Editing a helical minibinder against a Novosphingobium COG3650 protein

The target, a COG3650 family protein from Novosphingobium, poses a problem of mixed chemistry. The site is made largely of loops, where greasy side chains sit close to charged ones and to backbone groups that can form hydrogen bonds. A binder must cover nonpolar surface without stranding polar groups away from water. Every structure and binding outcome here is a model's prediction, not an experimental finding.

Target sequence: MPGDAADHRPWNGITAQETVHFMGTEPFWNGTVGPRGLTYATPGDEKGETAPVTRFAGRGGVSFSGVLSDKPTTLVVTPGECSDGMSDARYPFIVTLRIGETTLKGCGWTDREPRSRTGG

Starting binder, 76 residues: LSVEEILERIKRVRSEKDVEEIISIIKLYFKERGKVDYEILRRLFKALSRHIDKNMPDYDFSPNKYAFKIERAIAQ

The binder presents its third and fourth helices and the loop between them. They face target M23 to N30, A41 to E46, D84 to D88, and the tail around R117. Each mutant is built on the incumbent, the best design so far, and compared with it. Edits always refer to binder residues.

We begin with K46I, Y59W and F68L. K46 lies against target M86 and shares a backbone hydrogen bond with it, the backbone of Y59 bonds to target R117, and F68 spans target F28 to N30 and A41 to P43. Swapping in this trio is predicted to leave a weaker binder. The mutant has no reliable pose to inspect. Leucine may cover too little of the broad patch under F68, but any of the edits could be responsible.

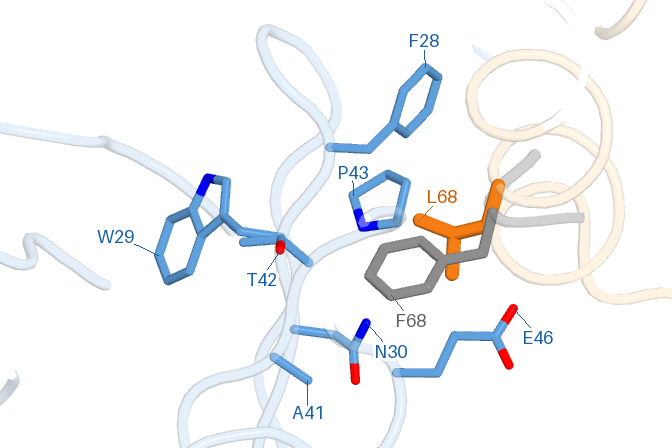
F68L near target F28, W29, N30 and P43, with the old side chain gray, the new one orange and target residues blue. These views use one predicted model apiece and draw its polar contacts as dashes; only those that persist from model to model count as bonds in the text.

Next comes N64M, in the fourth helix. N64 touches target M23 and hydrogen-bonds to N30 and the backbone of G24. I'd call this a predicted winner, and it becomes the incumbent. Methionine gives up those bonds and rests on target M23 and F28, suggesting that flexible nonpolar packing is worth more here. Elsewhere, binder Y38 reaches target P27 and binder R42 reaches target T25 and E26, while some links to target M86 and R117 lapse.

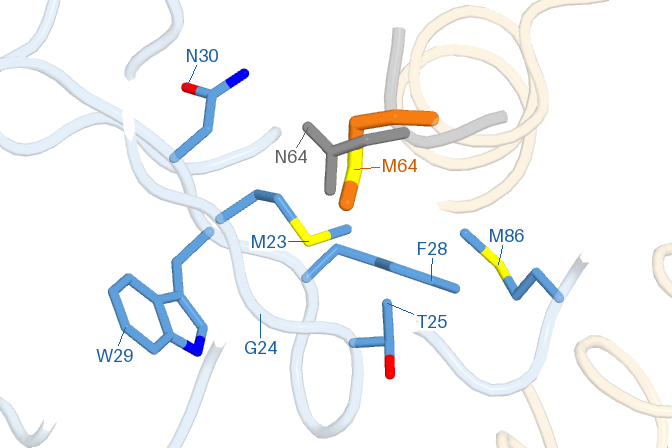
N64M among target M23, G24, F28 and N30.

L41N puts an amide in place of a third-helix leucine that leans on target F28. It is expected to weaken binding sharply, and no dependable pose emerges. Asparagine is probably a poor cover for an aromatic ring, and it also supports a helix less well than leucine.

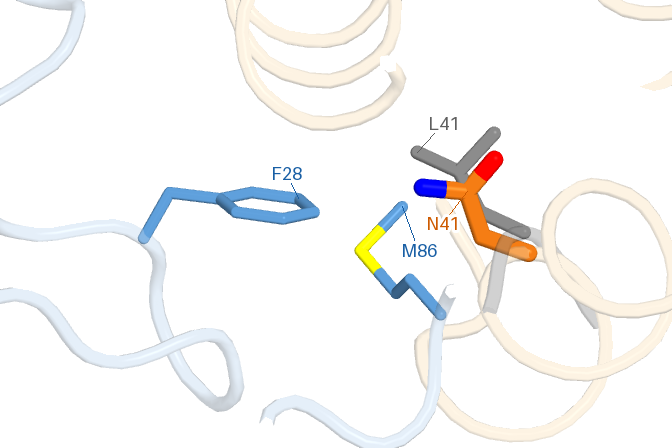
L41N beside target F28 and M86.

A67F enlarges a fourth-helix alanine that also touches target F28. Swapping it in gives a much weaker binder in the prediction, with no settled placement. Pairing aromatic rings can be favorable, but a spot where a methyl group already reaches the target probably lacks room for another ring.

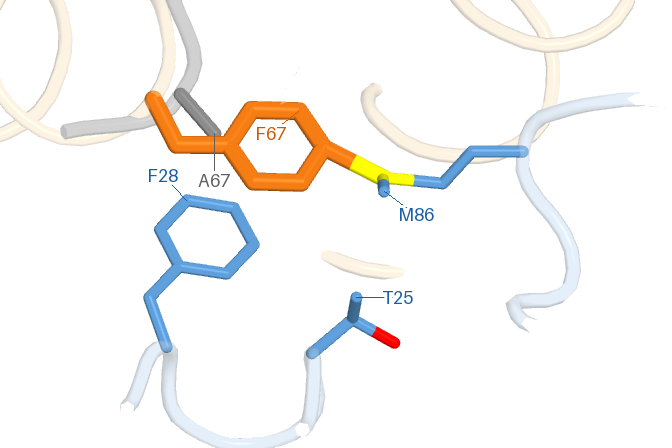
A67F with target T25, F28 and M86.

The next mutant combines L41F, K46V and A67W. Binder L41 and A67 both meet target F28, while K46 holds target M86. I'd call the combination a heavy loser for predicted binding. No trustworthy pose results. Crowding around target F28 would fit the previous mutant, although valine's poor fit to helices could also contribute.

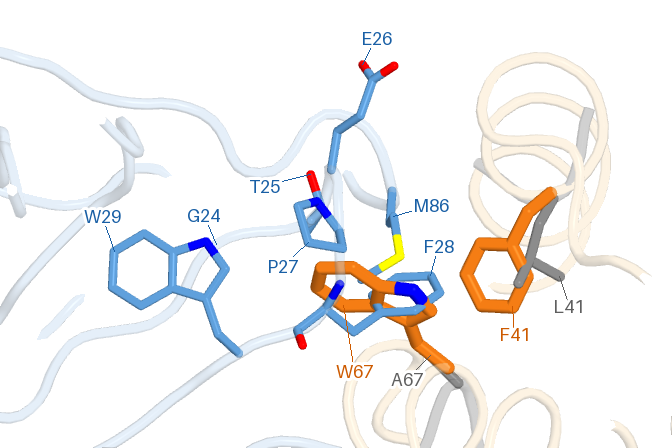
A67W and L41F near target F28 and M86, with the mutant laid onto the earlier design's pose.

D53E, M64F and A67L arrive together. In the incumbent, D53 touches target T118 and G119, M64 touches M23 and F28, and A67 touches F28. The set is expected to weaken binding greatly, and the model cannot place the mutant with confidence. Extra bulk at 67 is again a suspect, as is a rigid ring at 64, but neither is isolated.

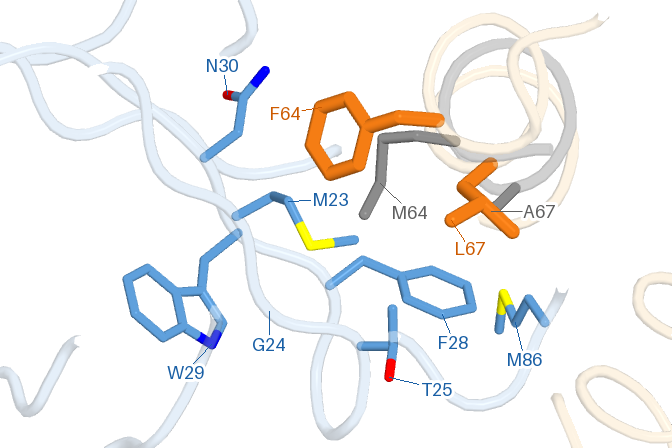
M64F and A67L near target M23, F28 and N30.

F45A trims a third-helix ring that sits against target M86. Swapping in alanine should, by the model, leave a far weaker binder. With no convincing pose to examine, the likely explanation is that removing the ring leaves a gap beside the target's methionine and perhaps loosens the binder's own packing.

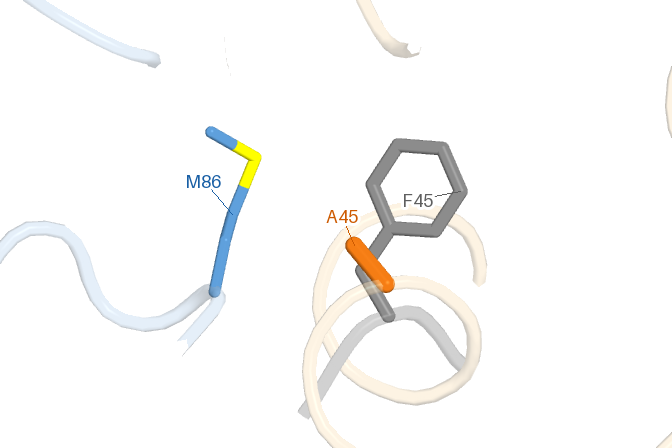
F45A beside target M86.

D53N removes the charge from the aspartate lying against target T118 and G119. I'd call it neutral for predicted binding, so the incumbent stays. The asparagine hydrogen-bonds to target R117. A negative charge seems dispensable at this edge of the interface, where water can compete for polar groups.

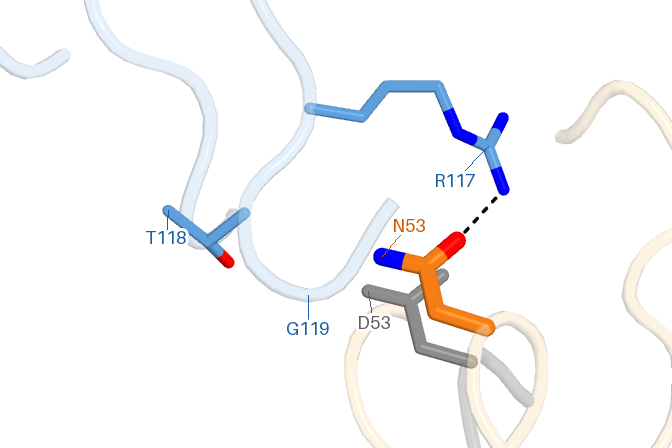
D53N with target R117, T118 and G119.

M64K exchanges the methionine on target M23 and F28 for a similarly long chain with a charged tip. This is expected to weaken binding severely, and no clear pose survives. Length and flexibility apparently do not suffice, probably because burying an ammonium group against nonpolar side chains is costly.

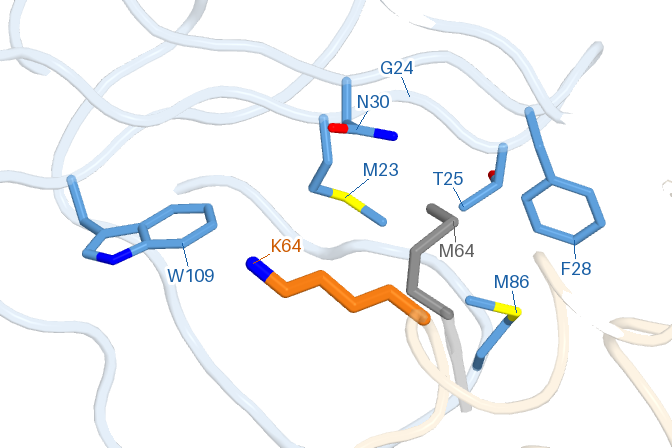
M64K among target M23, F28, N30 and W109.

D60P alters a residue in the connecting loop that has no lasting target contact in the incumbent. Swapping in proline yields a stronger predicted binder, which takes over as incumbent. P60 makes no lasting contact either. However, binder P63 now touches target G119, and binder D53 regains a salt bridge to target R117 while approaching the like-charged D88. Proline restricts the backbone, so it may help by steadying the loop.

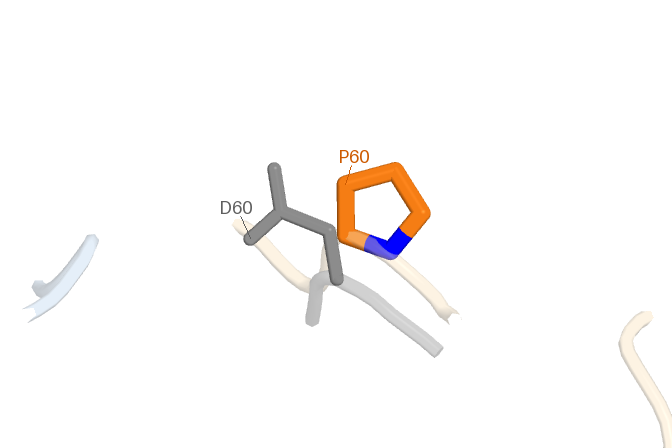
D60P, with no target residue close enough to be drawn.

R42I replaces a third-helix arginine that forms a salt bridge with target E26, bonds to the backbone of T25, and lies along G85 and M86. I'd call it a clear and large loser in the prediction. The pose becomes uncertain. A short, branched hydrocarbon presumably cannot replace arginine's combination of reach, charge and hydrogen bonding.

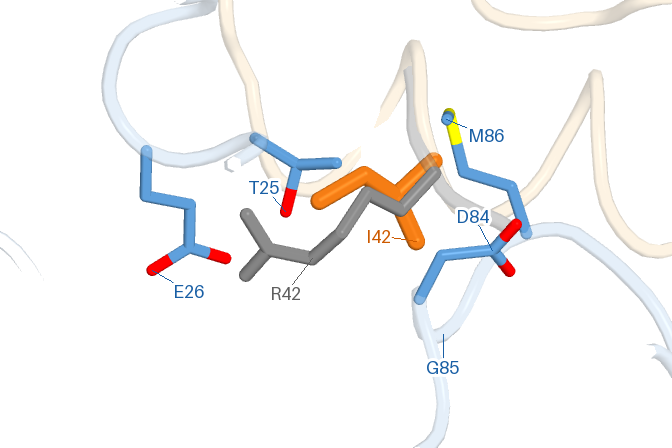
R42I near target T25, E26, G85 and M86.

K46R keeps the positive charge of the lysine that rests on target M86 and bonds to it backbone to backbone. The edit is expected to weaken binding, and it is not kept. Arginine touches target G85 and M86, but its hydrogen bond goes to the backbone of G85, and binder P63 and M64 lose touch with the target's tail. The larger group may shift how the binder sits in this particular design.

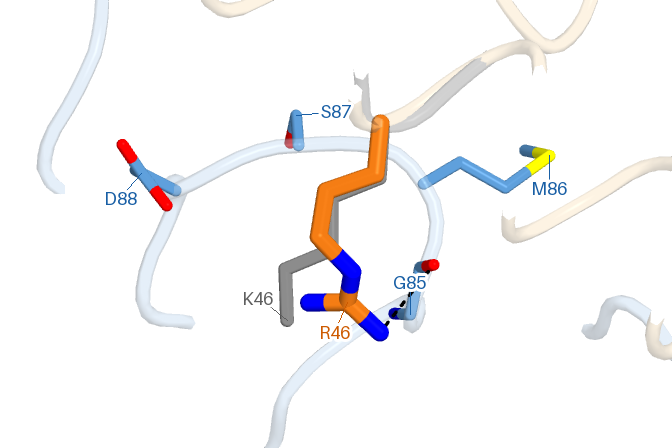
K46R alongside target G85, M86, S87 and D88.

K46R now returns with S24D and A67G. Binder S24, in the second helix, has no persistent target contact, K46 holds target M86, and A67 touches target F28. Swapping in all three is predicted to make a stronger binder, and this is the new incumbent. D24 remains out of contact, R46 lies on target G85 and M86, and G67 only grazes F28. Binder L41 regains target M86 and binder M64 reaches W29 and N30, although binder R42 and R50 shed some contacts. Since K46R alone loses ground, its companions probably make the difference. Glycine may let the helix settle closer, but its effect cannot be separated from that of S24D.

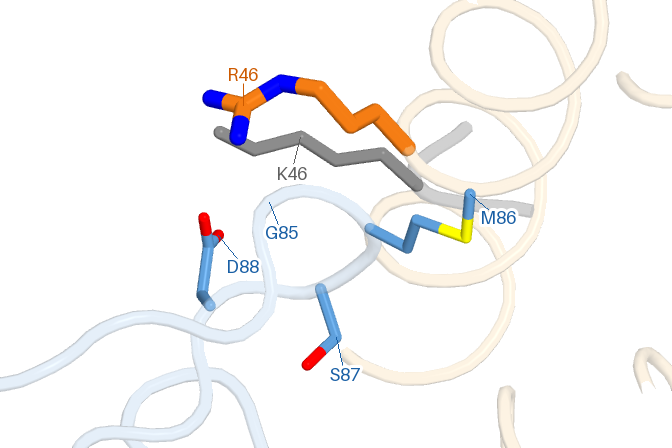
K46R in this mutant, next to target G85, M86, S87 and D88.

F68Y adds a hydroxyl to the ring covering target F28, W29, T42, P43 and E46. I'd call it a predicted loser, and phenylalanine stays. Tyrosine hydrogen-bonds to the side chain of target N30 and the backbones of N30 and A41, but no longer packs against W29. The new bonds may not repay the cost of taking the hydroxyl out of water and disturbing the fit.

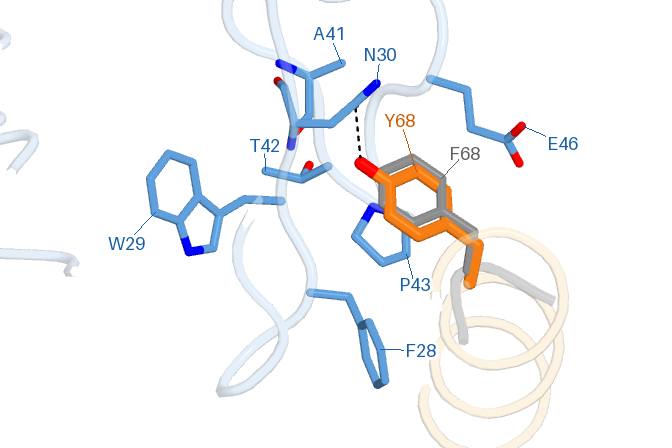
F68Y among target F28, W29, N30, A41 and P43.

The next edits are I52N, D53E and P63I. Binder I52 has no regular target contact, D53 pairs with target R117 while sitting near D88, and P63 touches target M86 from the start of the fourth helix. Together they are expected to improve binding, and all pass into the incumbent. N52 stays clear of the target and E53 only brushes R117, whereas I63 contacts both F28 and M86. Binder F45 also reaches target F28, R46 recovers the backbone bond with M86, and R50 packs against D88 again, though M64 leaves W29. Fuller nonpolar packing at 63 is a plausible cause, but no mutant tests it alone.

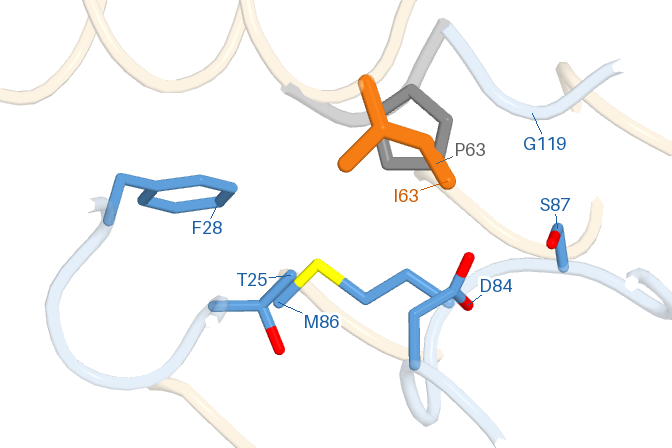
P63I with target T25, F28, M86 and S87.

Y38F, F45M and M64N follow. Y38 lies over target E26, P27 and F28, F45 touches F28 and M86, and M64 touches M23, F28 and N30. Swapping these in is modelled to leave a weaker binder. F38 adds target M86, and N64 hydrogen-bonds to N30 and the backbone of W29, but both M45 and N64 lose target F28. Thinner coverage of that ring would agree with the earlier gain from N64M, although the edits cannot be disentangled.

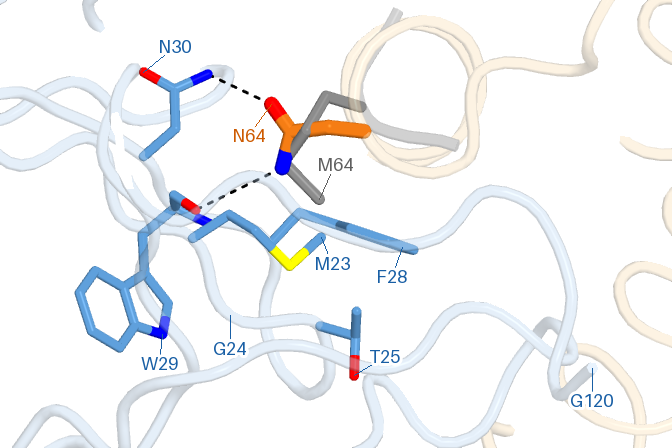
M64N near target M23, F28, W29 and N30.

Another mutant joins E53I, F61V and M64L. E53 skims target R117, the loop residue F61 has no consistent target contact, and M64 lies on target M23, F28 and N30. I'd call this set a major loser for predicted binding. No credible pose is found, so contacts cannot explain the result. Leucine's branching may fit poorly at 64, or shrinking F61 may unsettle the binder's loop.

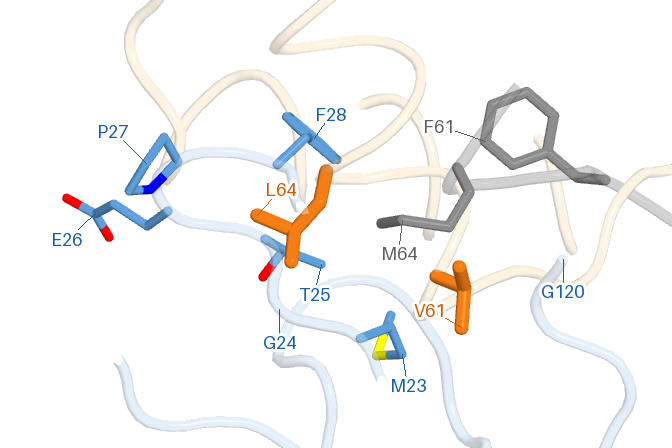
M64L and F61V near target M23, F28 and G120, with the mutant laid onto the earlier design's pose.

R46L, G67D and F68H are tried together. R46 now has a salt bridge to target D88 as well as its hold on M86, G67 grazes F28, and F68 covers the patch from F28 and W29 across to P43. The trio is expected to weaken binding drastically, and the placement is unreliable. Each edit has a possible cost: a lost charge pair, a carboxylate beside an aromatic ring, and a smaller, more polar ring at 68.

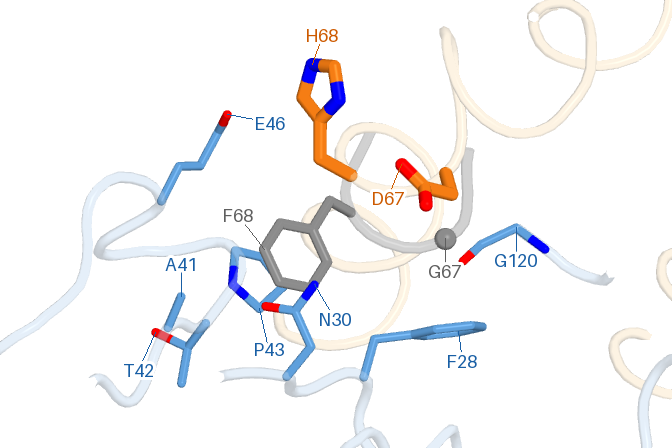
F68H and G67D near target F28, N30 and P43, with the mutant laid onto the earlier design's pose.

S62N changes a loop serine that makes no sustained target contact. Swapping it in is predicted to leave about as good a binder, and the incumbent is retained. N62 is likewise unengaged, while binder E53 moves near the like-charged target D88. Exchanging small polar residues away from the contact surface probably changes little.

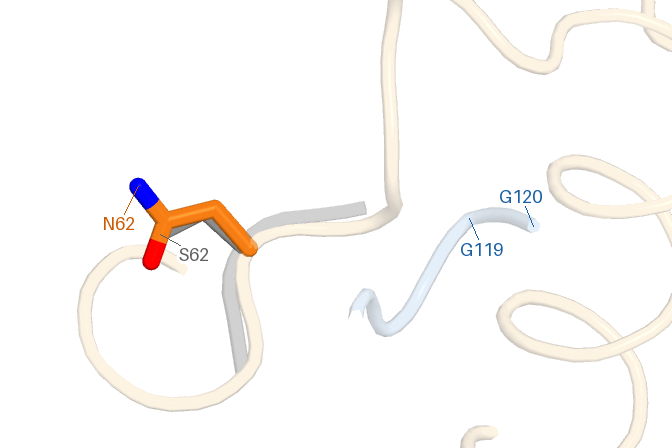
S62N near target G119 and G120.

The best design overall carries S24D, K46R, I52N, D53E, D60P, P63I, N64M and A67G. It is predicted to bind far better than the starting design, and its interface is modelled with confidence.

Final sequence: LSVEEILERIKRVRSEKDVEEIIDIIKLYFKERGKVDYEILRRLFRALSRHNEKNMPDYPFSIMKYGFKIERAIAQ

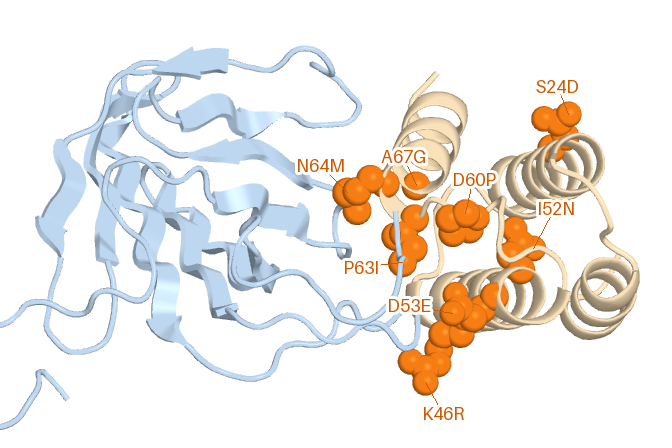
The whole final complex, with the target pale blue, the binder pale orange and side chains that differ from the start as orange spheres.

The predictions favor a binder that surrounds target F28 and M86 with well-fitted nonpolar side chains. Binder L41, F45 and I63 touch both, and Y38 covers F28 from the P27 side. Flexible, uncharged methionine is favored at 64, against target M23 and F28, and phenylalanine at 68, across the patch reaching from W29 to P43. Position 67 appears to need a very small residue.

Around that center, the predictions favor long, positive side chains facing the target's acids. Binder R42 and R72 pair with target E26 and E46 respectively, and binder R46 and R50 pair with target D88. Of these, only R42 has support from a single edit that removes the charge, and the merit of R46 depends on its background. Proline at 60 seems to help indirectly, while 53 and 62 each tolerate asparagine. The changes to avoid, by these predictions, are bulk at 67, lysine at 64, asparagine at 41, loss of the ring at 45 or the arginine at 42, and trading nonpolar packing for hydrogen bonds at 64 or 68.